The target is a DUF1488 family protein from Derxia, or possibly one domain of it.

Target sequence: MERSGPLHEHWLWLRLRDASGKRVTYLIERETLIALEGAEFSDLDQAYERHTDRIETAARQRFDAAGHGDAIVLTLDDLDGIG

Starting antibody Fv, with heavy (HC) and light (LC) chains each numbered sequentially: VH: QVQLQQPGTDLVKPGASVKLSCKASGYDLTYSIIHWVKQRPGQGLEWIGNILFQLEVTNQNEKFKNKATLTVDKSSSTAYMHLSSLTSEDSAVYYCAIQDYHVFYWGQGTTLTVSS VL: DIVMTQSQKFMSTSVGDRVSVTCKASQNIRNKLAWYQQKPGQSPKALIYSATSRQSGVPDRFTGSGSGTDFTLTISDVQSEDLTEYFCEQYFGLRVTFGGGTKLEIK

Computed backbone of the complex, before any changes:
Amino acid sequence: MERSGPLHEHWLWLRLRDASGKRVTYLIERETLIALEGAEFSDLDQAYERHTDRIETAARQRFDAAGHGDAIVLTLDDLDGIG
Amino acid sequence: QVQLQQPGTDLVKPGASVKLSCKASGYDLTYSIIHWVKQRPGQGLEWIGNILFQLEVTNQNEKFKNKATLTVDKSSSTAYMHLSSLTSEDSAVYYCAIQDYHVFYWGQGTTLTVSS
Amino acid sequence: DIVMTQSQKFMSTSVGDRVSVTCKASQNIRNKLAWYQQKPGQSPKALIYSATSRQSGVPDRFTGSGSGTDFTLTISDVQSEDLTEYFCEQYFGLRVTFGGGTKLEIK
Repeated sequence: MERSGPLHEHWLWLRLRDASGKRVTYLIERETLIALEGAEFSDLDQAYERHTDRIETAARQRFDAAGHGDAIVLTLDDLDGIG
Repeated sequence: QVQLQQPGTDLVKPGASVKLSCKASGYDLTYSIIHWVKQRPGQGLEWIGNILFQLEVTNQNEKFKNKATLTVDKSSSTAYMHLSSLTSEDSAVYYCAIQDYHVFYWGQGTTLTVSS
Repeated sequence: DIVMTQSQKFMSTSVGDRVSVTCKASQNIRNKLAWYQQKPGQSPKALIYSATSRQSGVPDRFTGSGSGTDFTLTISDVQSEDLTEYFCEQYFGLRVTFGGGTKLEIK
């Protein structure tokens, strides 16, 4: 799987794909990351850096059920469930 | 100053297809979400779907899954909606709206008339 | 999908009155609610975003309140040009749905 794509002011996004070319796009609202981090939140880039493993794990957990070209919004529940 | 240009009217025959356009000017659409909305005469608003401009990823109302296809042309900052197999029930005003975070900017709408 | 219900299709009011239009979501949408005004033959005009924030150029007499599932648009000192239709929109996540609308009419 690989990540390709820029971060955005309103949305953190990443894209995962496998060797067959299957590609799924994941979005996380700025407000979800604010809820996750509380007072520590500064911007999307830093939130991604602090939570890279959590975010990518949540995306991978939903990858197999998704179809090629799907978009999935990762919620706070998706991110809090990572252990 | 966001300006969305939609053709004012289009008249088509039943069974045909049409491609409606929504061109933005004075605005960078890179991180925008482009929505399409249907409104029949005297009726409320019905969300058709959207497309994330940069990613070209679509989300659609299931009702319109086999009716509408959403695309973008990044070089011209234009979003398109293709409507197929037109019937009189497709006669409506079709709006595009650009979502930038919490704020929505609406086009003036295209009035589509499907008539034999 | 998230259903947005405006339980009153019509409301009677008079110029100078205070009127409240309500909107209920079928699930928690946090503050992801907008209010629109629409006059016959025109595109929707945004009044409120984020449930409570007034769009630029919208008069102070329009206020939004609520969060979660219950939302209200309040118009203080109703003007004659306000006697038209209002609807809510949820934009929670990537999908959008609209309320059925409430028409304000002269009493």

All structures here are modeled, so every effect on binding is a prediction and not a measurement.

## Design 1: LC Gly93Leu

Taken on its own, LC Gly93Leu appears to favor binding in the model. The glycine, in CDR-L3, makes no steady contact, whereas leucine lies against the target's Val73 and Thr75, probably burying nonpolar surface that was going unused. HC Gln54 and HC Leu55 also pick up contact with the target's Leu7. The edit is carried forward.

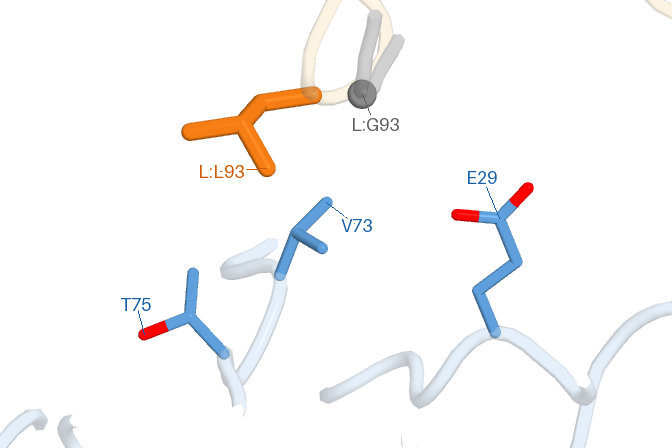
LC Gly93Leu near target Glu29, Val73 and Thr75, with the old side chain gray, the new one orange and target residues blue. Each close-up shows one of several predicted models, with close polar atoms joined by dashes; the text counts only contacts that most of the models share.

## Design 2: HC Asn59Leu

With HC Asn59Leu added, predicted binding rises. This CDR-H2 position trades a hydrogen bond to the backbone of target Ala71 for packing against the same residue. LC Leu94 loses touch with target Leu27, and LC Arg95 gives up a salt bridge to target Asp70, so nonpolar cover over Ala71 seems worth a fair price. This becomes the best design so far.

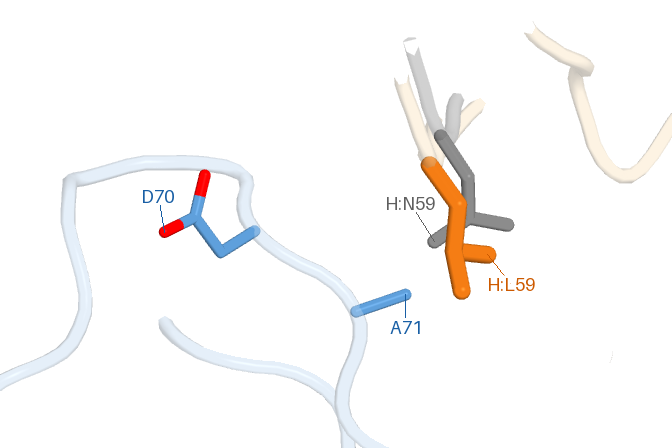
HC Asn59Leu beside target Asp70 and Ala71.

## Design 3: LC Leu94Glu

The LC Leu94Glu variant, set against the best design so far, is predicted to be a much weaker binder. Leucine at this CDR-L3 position rests on the target's Trp11 and Val73; with glutamate, the model cannot place the antibody reliably. Burying a carboxylate against those hydrophobic residues would be costly, which is the likely trouble. Leucine stays.

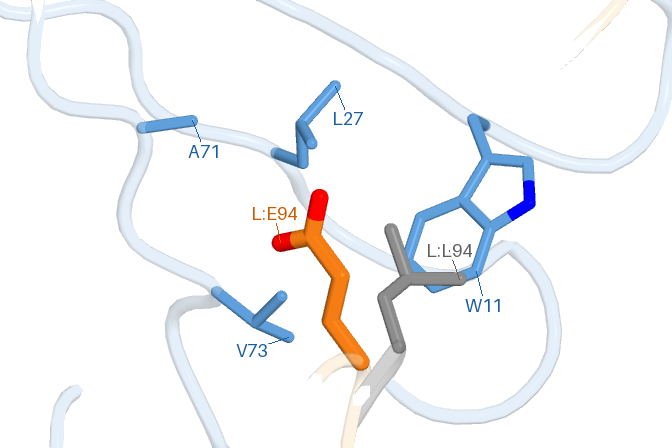
LC Leu94Glu laid onto the earlier design's pose, with target Trp11, Leu27, Ala71 and Val73.

## Design 4: HC Leu55Pro

Here HC Leu55Pro lowers predicted binding. The CDR-H2 leucine contacts target Leu7 and Trp13, and its backbone hydrogen-bonds to Arg15. Proline keeps Trp13 and adds Thr25 but loses the other two, perhaps because its ring is short and constrains the loop. The antibody shifts, rearranging contacts around target Trp11 and Leu27 and breaking the hydrogen bond from HC Tyr101 to target Glu29. The edit is dropped.

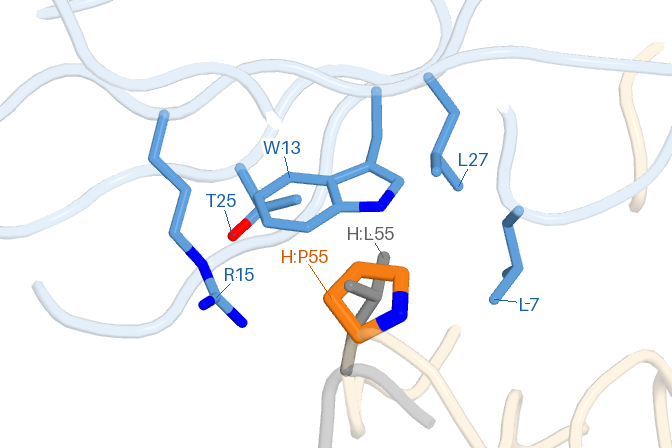
HC Leu55Pro among target Leu7, Trp13, Arg15, Thr25 and Leu27.

## Design 5: HC Tyr101Thr

On its own, HC Tyr101Thr is predicted to disfavor binding. The CDR-H3 tyrosine lies against target His10 and Glu29 and hydrogen-bonds to the glutamate. Threonine retains only His10, and LC Leu94 slips off target Val73. Threonine has a hydroxyl too, but apparently lacks the reach to deliver it, so tyrosine is kept.

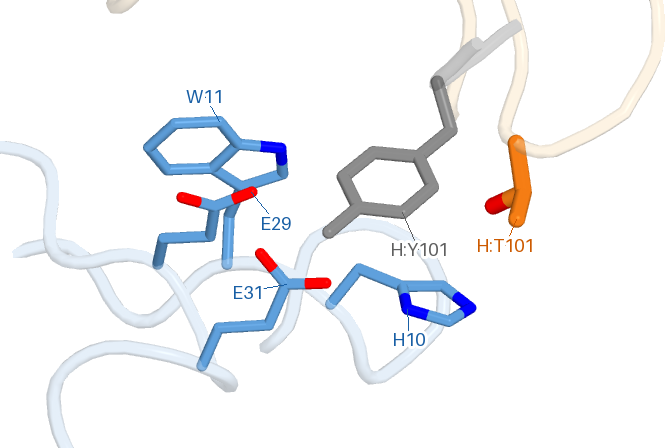
HC Tyr101Thr with target His10, Trp11, Glu29 and Glu31.

## Design 6: LC Leu94Asp

With LC Leu94Asp, binding drops sharply, according to the model. As with glutamate, leucine's packing on target Trp11 and Val73 gives way to a complex with no dependable orientation. Acids of two lengths now behave alike, suggesting that charge suits this patch poorly. The edit is discarded.

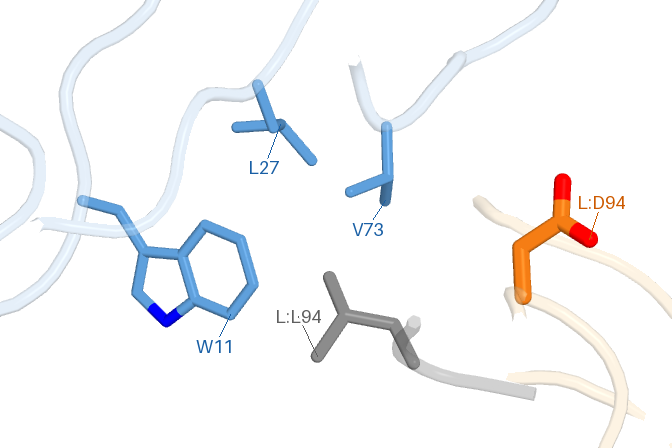
LC Leu94Asp overlaid on the earlier design's pose, near target Trp11, Leu27 and Val73.

## Design 7: LC Leu93His

The LC Leu93His variant is computed to be a far weaker binder than the best design so far. Histidine leaves target Val73 and Thr75 and only grazes Glu29, which loses both its hydrogen bond from HC Tyr101 and its salt bridge with LC Lys32. LC Leu94 also comes off target Val73, and scattered new packing elsewhere does not compensate. The polar ring seems both to miss leucine's patch and to disturb its neighbors, so leucine remains.

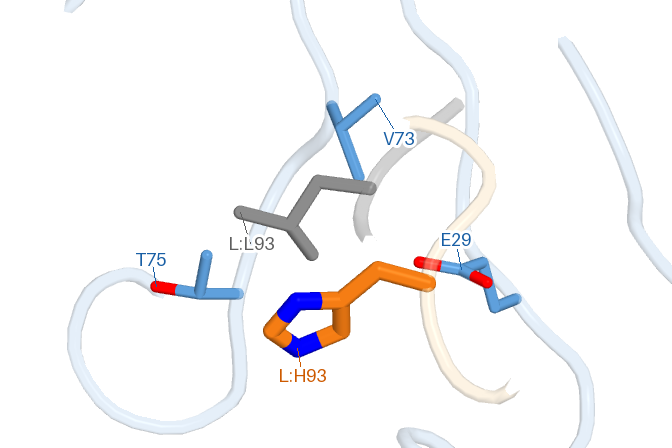
LC Leu93His with target Glu29, Val73 and Thr75.

## Design 8: LC Leu93Trp

Here LC Leu93Trp greatly lowers modeled binding. The indole settles against target Glu29 and Glu31 instead of Val73 and Thr75, and the antibody moves. Glu29 again loses its bonds to HC Tyr101 and LC Lys32, while HC Leu59 leaves target Ala71. Tryptophan is hydrophobic but probably too bulky for leucine's place, and it is not kept.

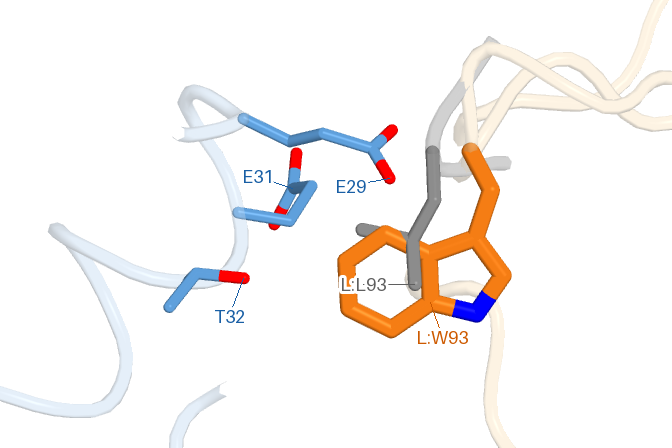
LC Leu93Trp, with the old binder laid onto the new pose, near target Glu29, Glu31 and Thr32.

## Design 9: HC Val57His

Taken alone, HC Val57His appears to disfavor binding strongly in the model. The CDR-H2 valine sits against target Thr25 and Ala71. Histidine touches Arg15, Arg23, Val24, Thr25, Gly69 and Asp70, hydrogen-bonding to Thr25 and the backbones of Gly69 and Asp70, and HC Thr58 gains a backbone bond to target Ala71. Those gains do not explain the result; crowding, or the cost of burying a polar ring, may outweigh them. The edit is dropped.

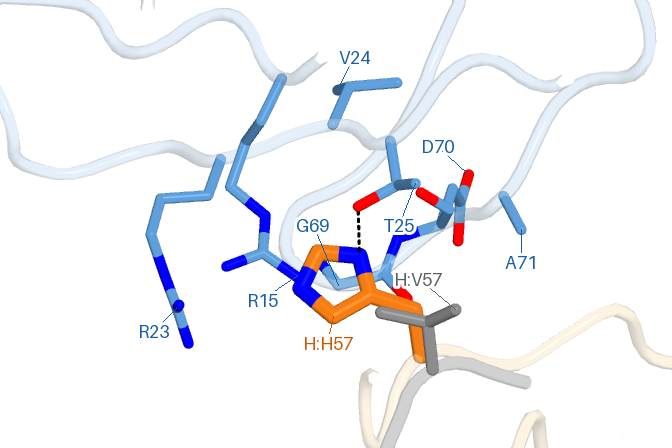
HC Val57His surrounded by target Arg15, Arg23, Val24, Thr25, Gly69, Asp70 and Ala71.

## Design 10: HC Thr58Ala

With HC Thr58Ala, predicted binding holds about steady. The CDR-H2 threonine only brushes target Gly69 and Ala71, and alanine still brushes Ala71, though LC Leu93 loses contact with target Thr75. This side chain seems to contribute little, and with nothing gained, threonine stays.

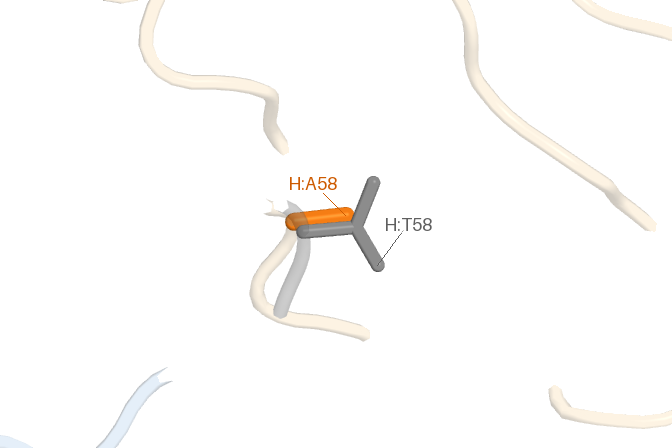
HC Thr58Ala, with no target residue close enough to be drawn.

## Design 11: LC Leu93Val

Against the best design so far, the LC Leu93Val variant is a much weaker predicted binder. Leucine's contacts with target Val73 and Thr75 give way to an uncertain placement of the whole antibody. Valine is shorter and branches next to the backbone, so it may fall short of the patch or strain the loop, though there is no reliable structure to tell us. Leucine is retained.

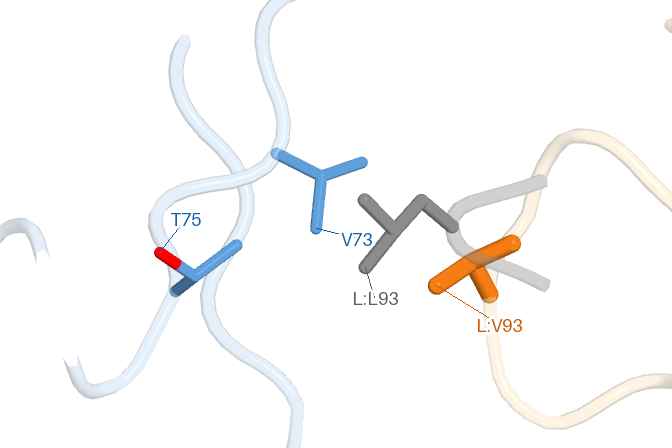
LC Leu93Val near target Val73 and Thr75.

## Design 12: HC Leu52Pro

Here HC Leu52Pro lowers computed binding. This CDR-H2 leucine meets the target's Leu27, while proline makes no lasting contact. Losing that hydrophobic pairing is the simplest explanation, and the edit is set aside.

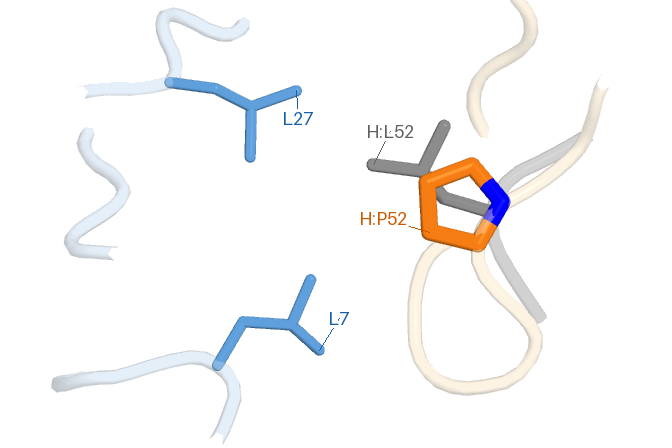
HC Leu52Pro near target Leu7 and Leu27.

## Design 13: HC Val57Ala

By itself, HC Val57Ala is predicted to favor binding. Alanine keeps both of valine's partners, target Thr25 and Ala71, and the change shows up next door. The backbone of HC Glu56 now hydrogen-bonds to target Arg23, and HC Thr58 forms backbone-to-backbone bonds with target Gly69 and Ala71. A smaller side chain probably lets the main chain settle closer, which also fits the result with histidine. This is now the best design so far.

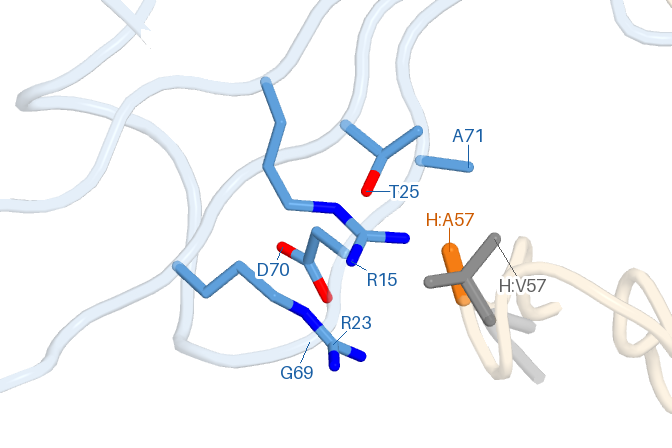
HC Val57Ala with target Arg15, Arg23, Thr25, Gly69, Asp70 and Ala71.

## Design 14: HC Ala57Leu

With HC Ala57Leu, modeled binding falls steeply. Leucine still touches target Thr25 and Ala71, but the backbone bonds from HC Leu55 to target Arg15, HC Glu56 to target Arg23 and HC Thr58 to target Gly69 all disappear. The extra bulk seems to prop the loop away from the surface, so alanine stays.

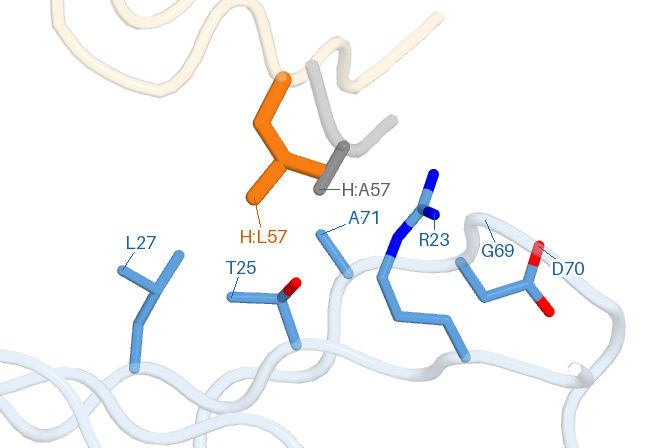
HC Ala57Leu with target Arg23, Thr25, Leu27, Gly69, Asp70 and Ala71.

## Design 15: HC Leu59Arg

The HC Leu59Arg variant is expected to bind far more weakly than the best design so far. Arginine keeps leucine's contact with target Ala71 and adds a hydrogen bond to its backbone, while HC Glu56 loses its bond to target Arg23. The original asparagine also bonded to Ala71 and also trailed leucine, suggesting that this bond does not repay the cost of stripping water from a polar group. The edit is not kept.

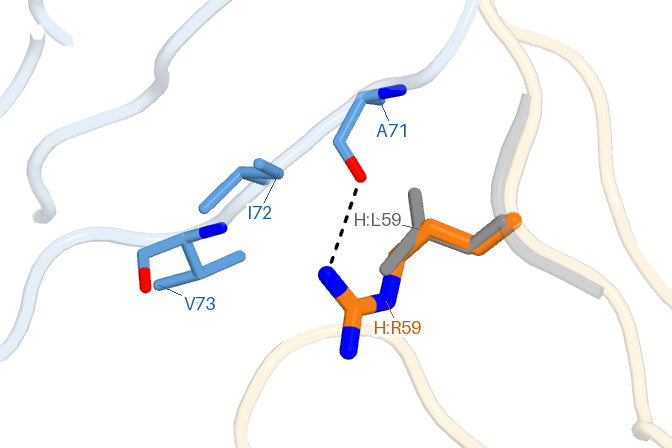
HC Leu59Arg beside target Ala71, Ile72 and Val73.

## Design 16: LC Leu94Ile

Here LC Leu94Ile lowers predicted binding by a wide margin. Isoleucine keeps target Trp11 and Val73 and adds Leu27, so the local packing looks intact. Farther off, target Glu29 loses its bonds to HC Tyr101 and LC Lys32, and target Arg23 loses HC Glu56. The different branching may alter how the whole antibody seats, implying that shape matters as well as hydrophobicity. Leucine remains.

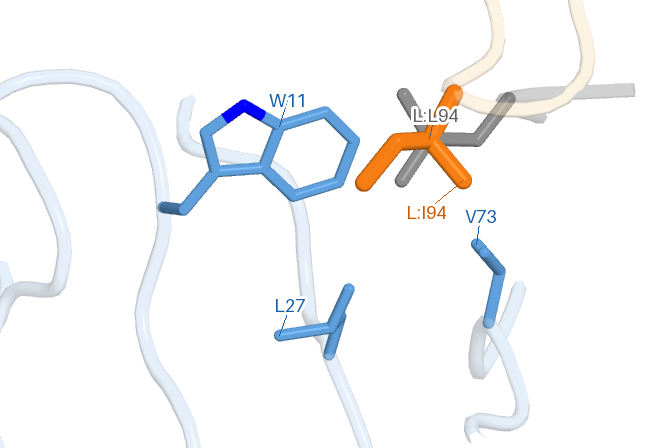
LC Leu94Ile against target Trp11, Leu27 and Val73.

## Design 17: LC Leu94Trp

Taken on its own, LC Leu94Trp appears strongly unfavorable for binding in the model. Tryptophan covers target Leu27 as well as leucine's Trp11 and Val73, and HC Leu52 gains contact with target Trp11. The indole also hydrogen-bonds to target Glu29, while HC Tyr101 loses its own bond there. That exchange hardly accounts for so large a drop, and the ring may simply fit badly. The edit is dropped.

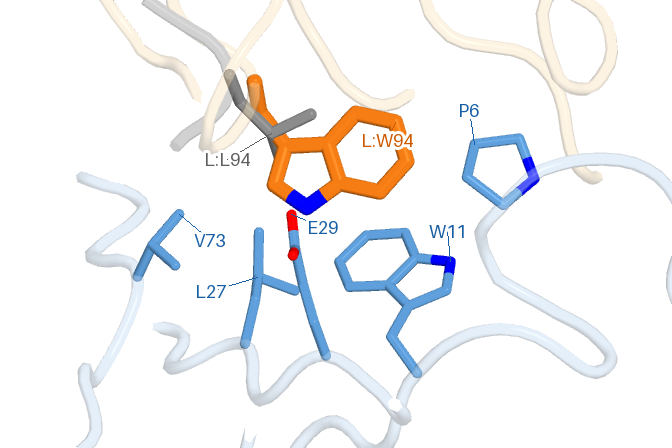
LC Leu94Trp among target Pro6, Trp11, Leu27, Glu29 and Val73.

## Design 18: HC Leu52Tyr

With HC Leu52Tyr, binding drops, per the model. Tyrosine preserves leucine's contact with target Leu27 and reaches Leu7 too, so the contacts do not explain the loss. Together with proline, it suggests a preference for leucine's size and shape, and leucine stays.

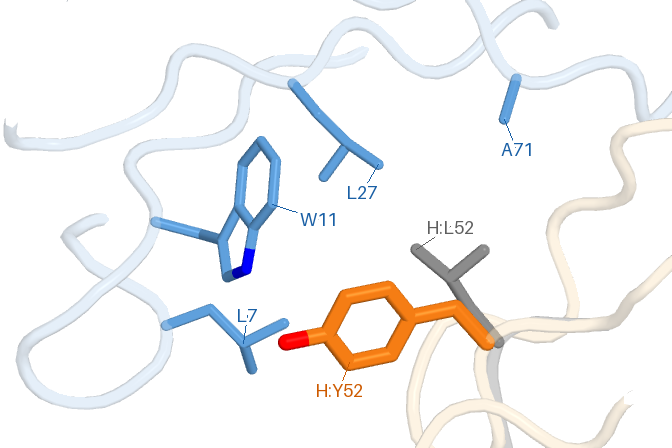
HC Leu52Tyr with target Leu7, Trp11, Leu27 and Ala71.

## The final design

The best design overall is design 13, carrying LC Gly93Leu, HC Asn59Leu and HC Val57Ala. It is predicted to bind far better than the starting antibody, and its interface is modeled with confidence.

Final sequence: VH: QVQLQQPGTDLVKPGASVKLSCKASGYDLTYSIIHWVKQRPGQGLEWIGNILFQLEATLQNEKFKNKATLTVDKSSSTAYMHLSSLTSEDSAVYYCAIQDYHVFYWGQGTTLTVSS VL: DIVMTQSQKFMSTSVGDRVSVTCKASQNIRNKLAWYQQKPGQSPKALIYSATSRQSGVPDRFTGSGSGTDFTLTISDVQSEDLTEYFCEQYFLLRVTFGGGTKLEIK

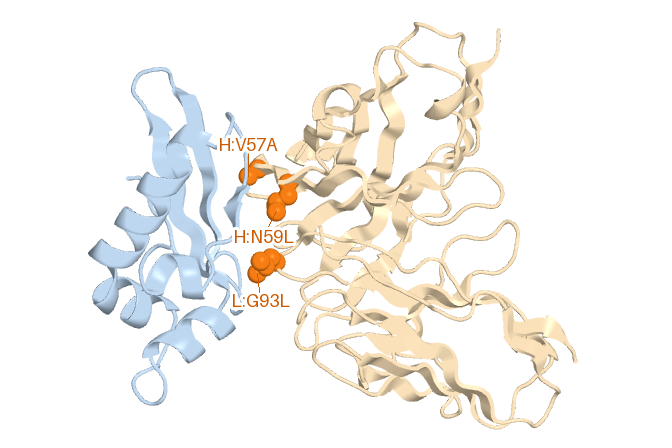
The whole final complex, with the target pale blue, the binder pale orange and the side chains that differ from the start as orange spheres.

## What this target wants

The predictions favor well-fitted aliphatic side chains over the target's exposed strands. Leucine is preferred at LC 93 against target Val73 and Thr75, at LC 94 against Trp11 and Val73, at HC 52 against Leu27, at HC 55 against Leu7 and Trp13, and at HC 59 against Ala71. The two LC positions are especially particular, tolerating not even valine at 93 or isoleucine at 94.

At HC 57 the models favor a small residue, alanine, with the surrounding CDR-H2 backbone bonded to target Arg15, Arg23, Gly69 and Ala71. The HC 58 side chain seems to matter little. The target's acidic Glu29 and Glu31 are met by hydrogen bonds from HC Tyr101 and salt bridges from LC Lys32, with LC Arg30 also pairing with Glu31. Of these binder residues only the tyrosine was varied, but lost bonds to Glu29 repeatedly accompany weaker predicted binding.

The predictions argue against acids at LC 94, polar residues at HC 59, bulk at HC 57, large rings at LC 93, LC 94 or HC 52, and proline at HC 52 or HC 55. They favor side chains that fit while preserving the neighboring hydrogen bonds over those that merely touch more of the target.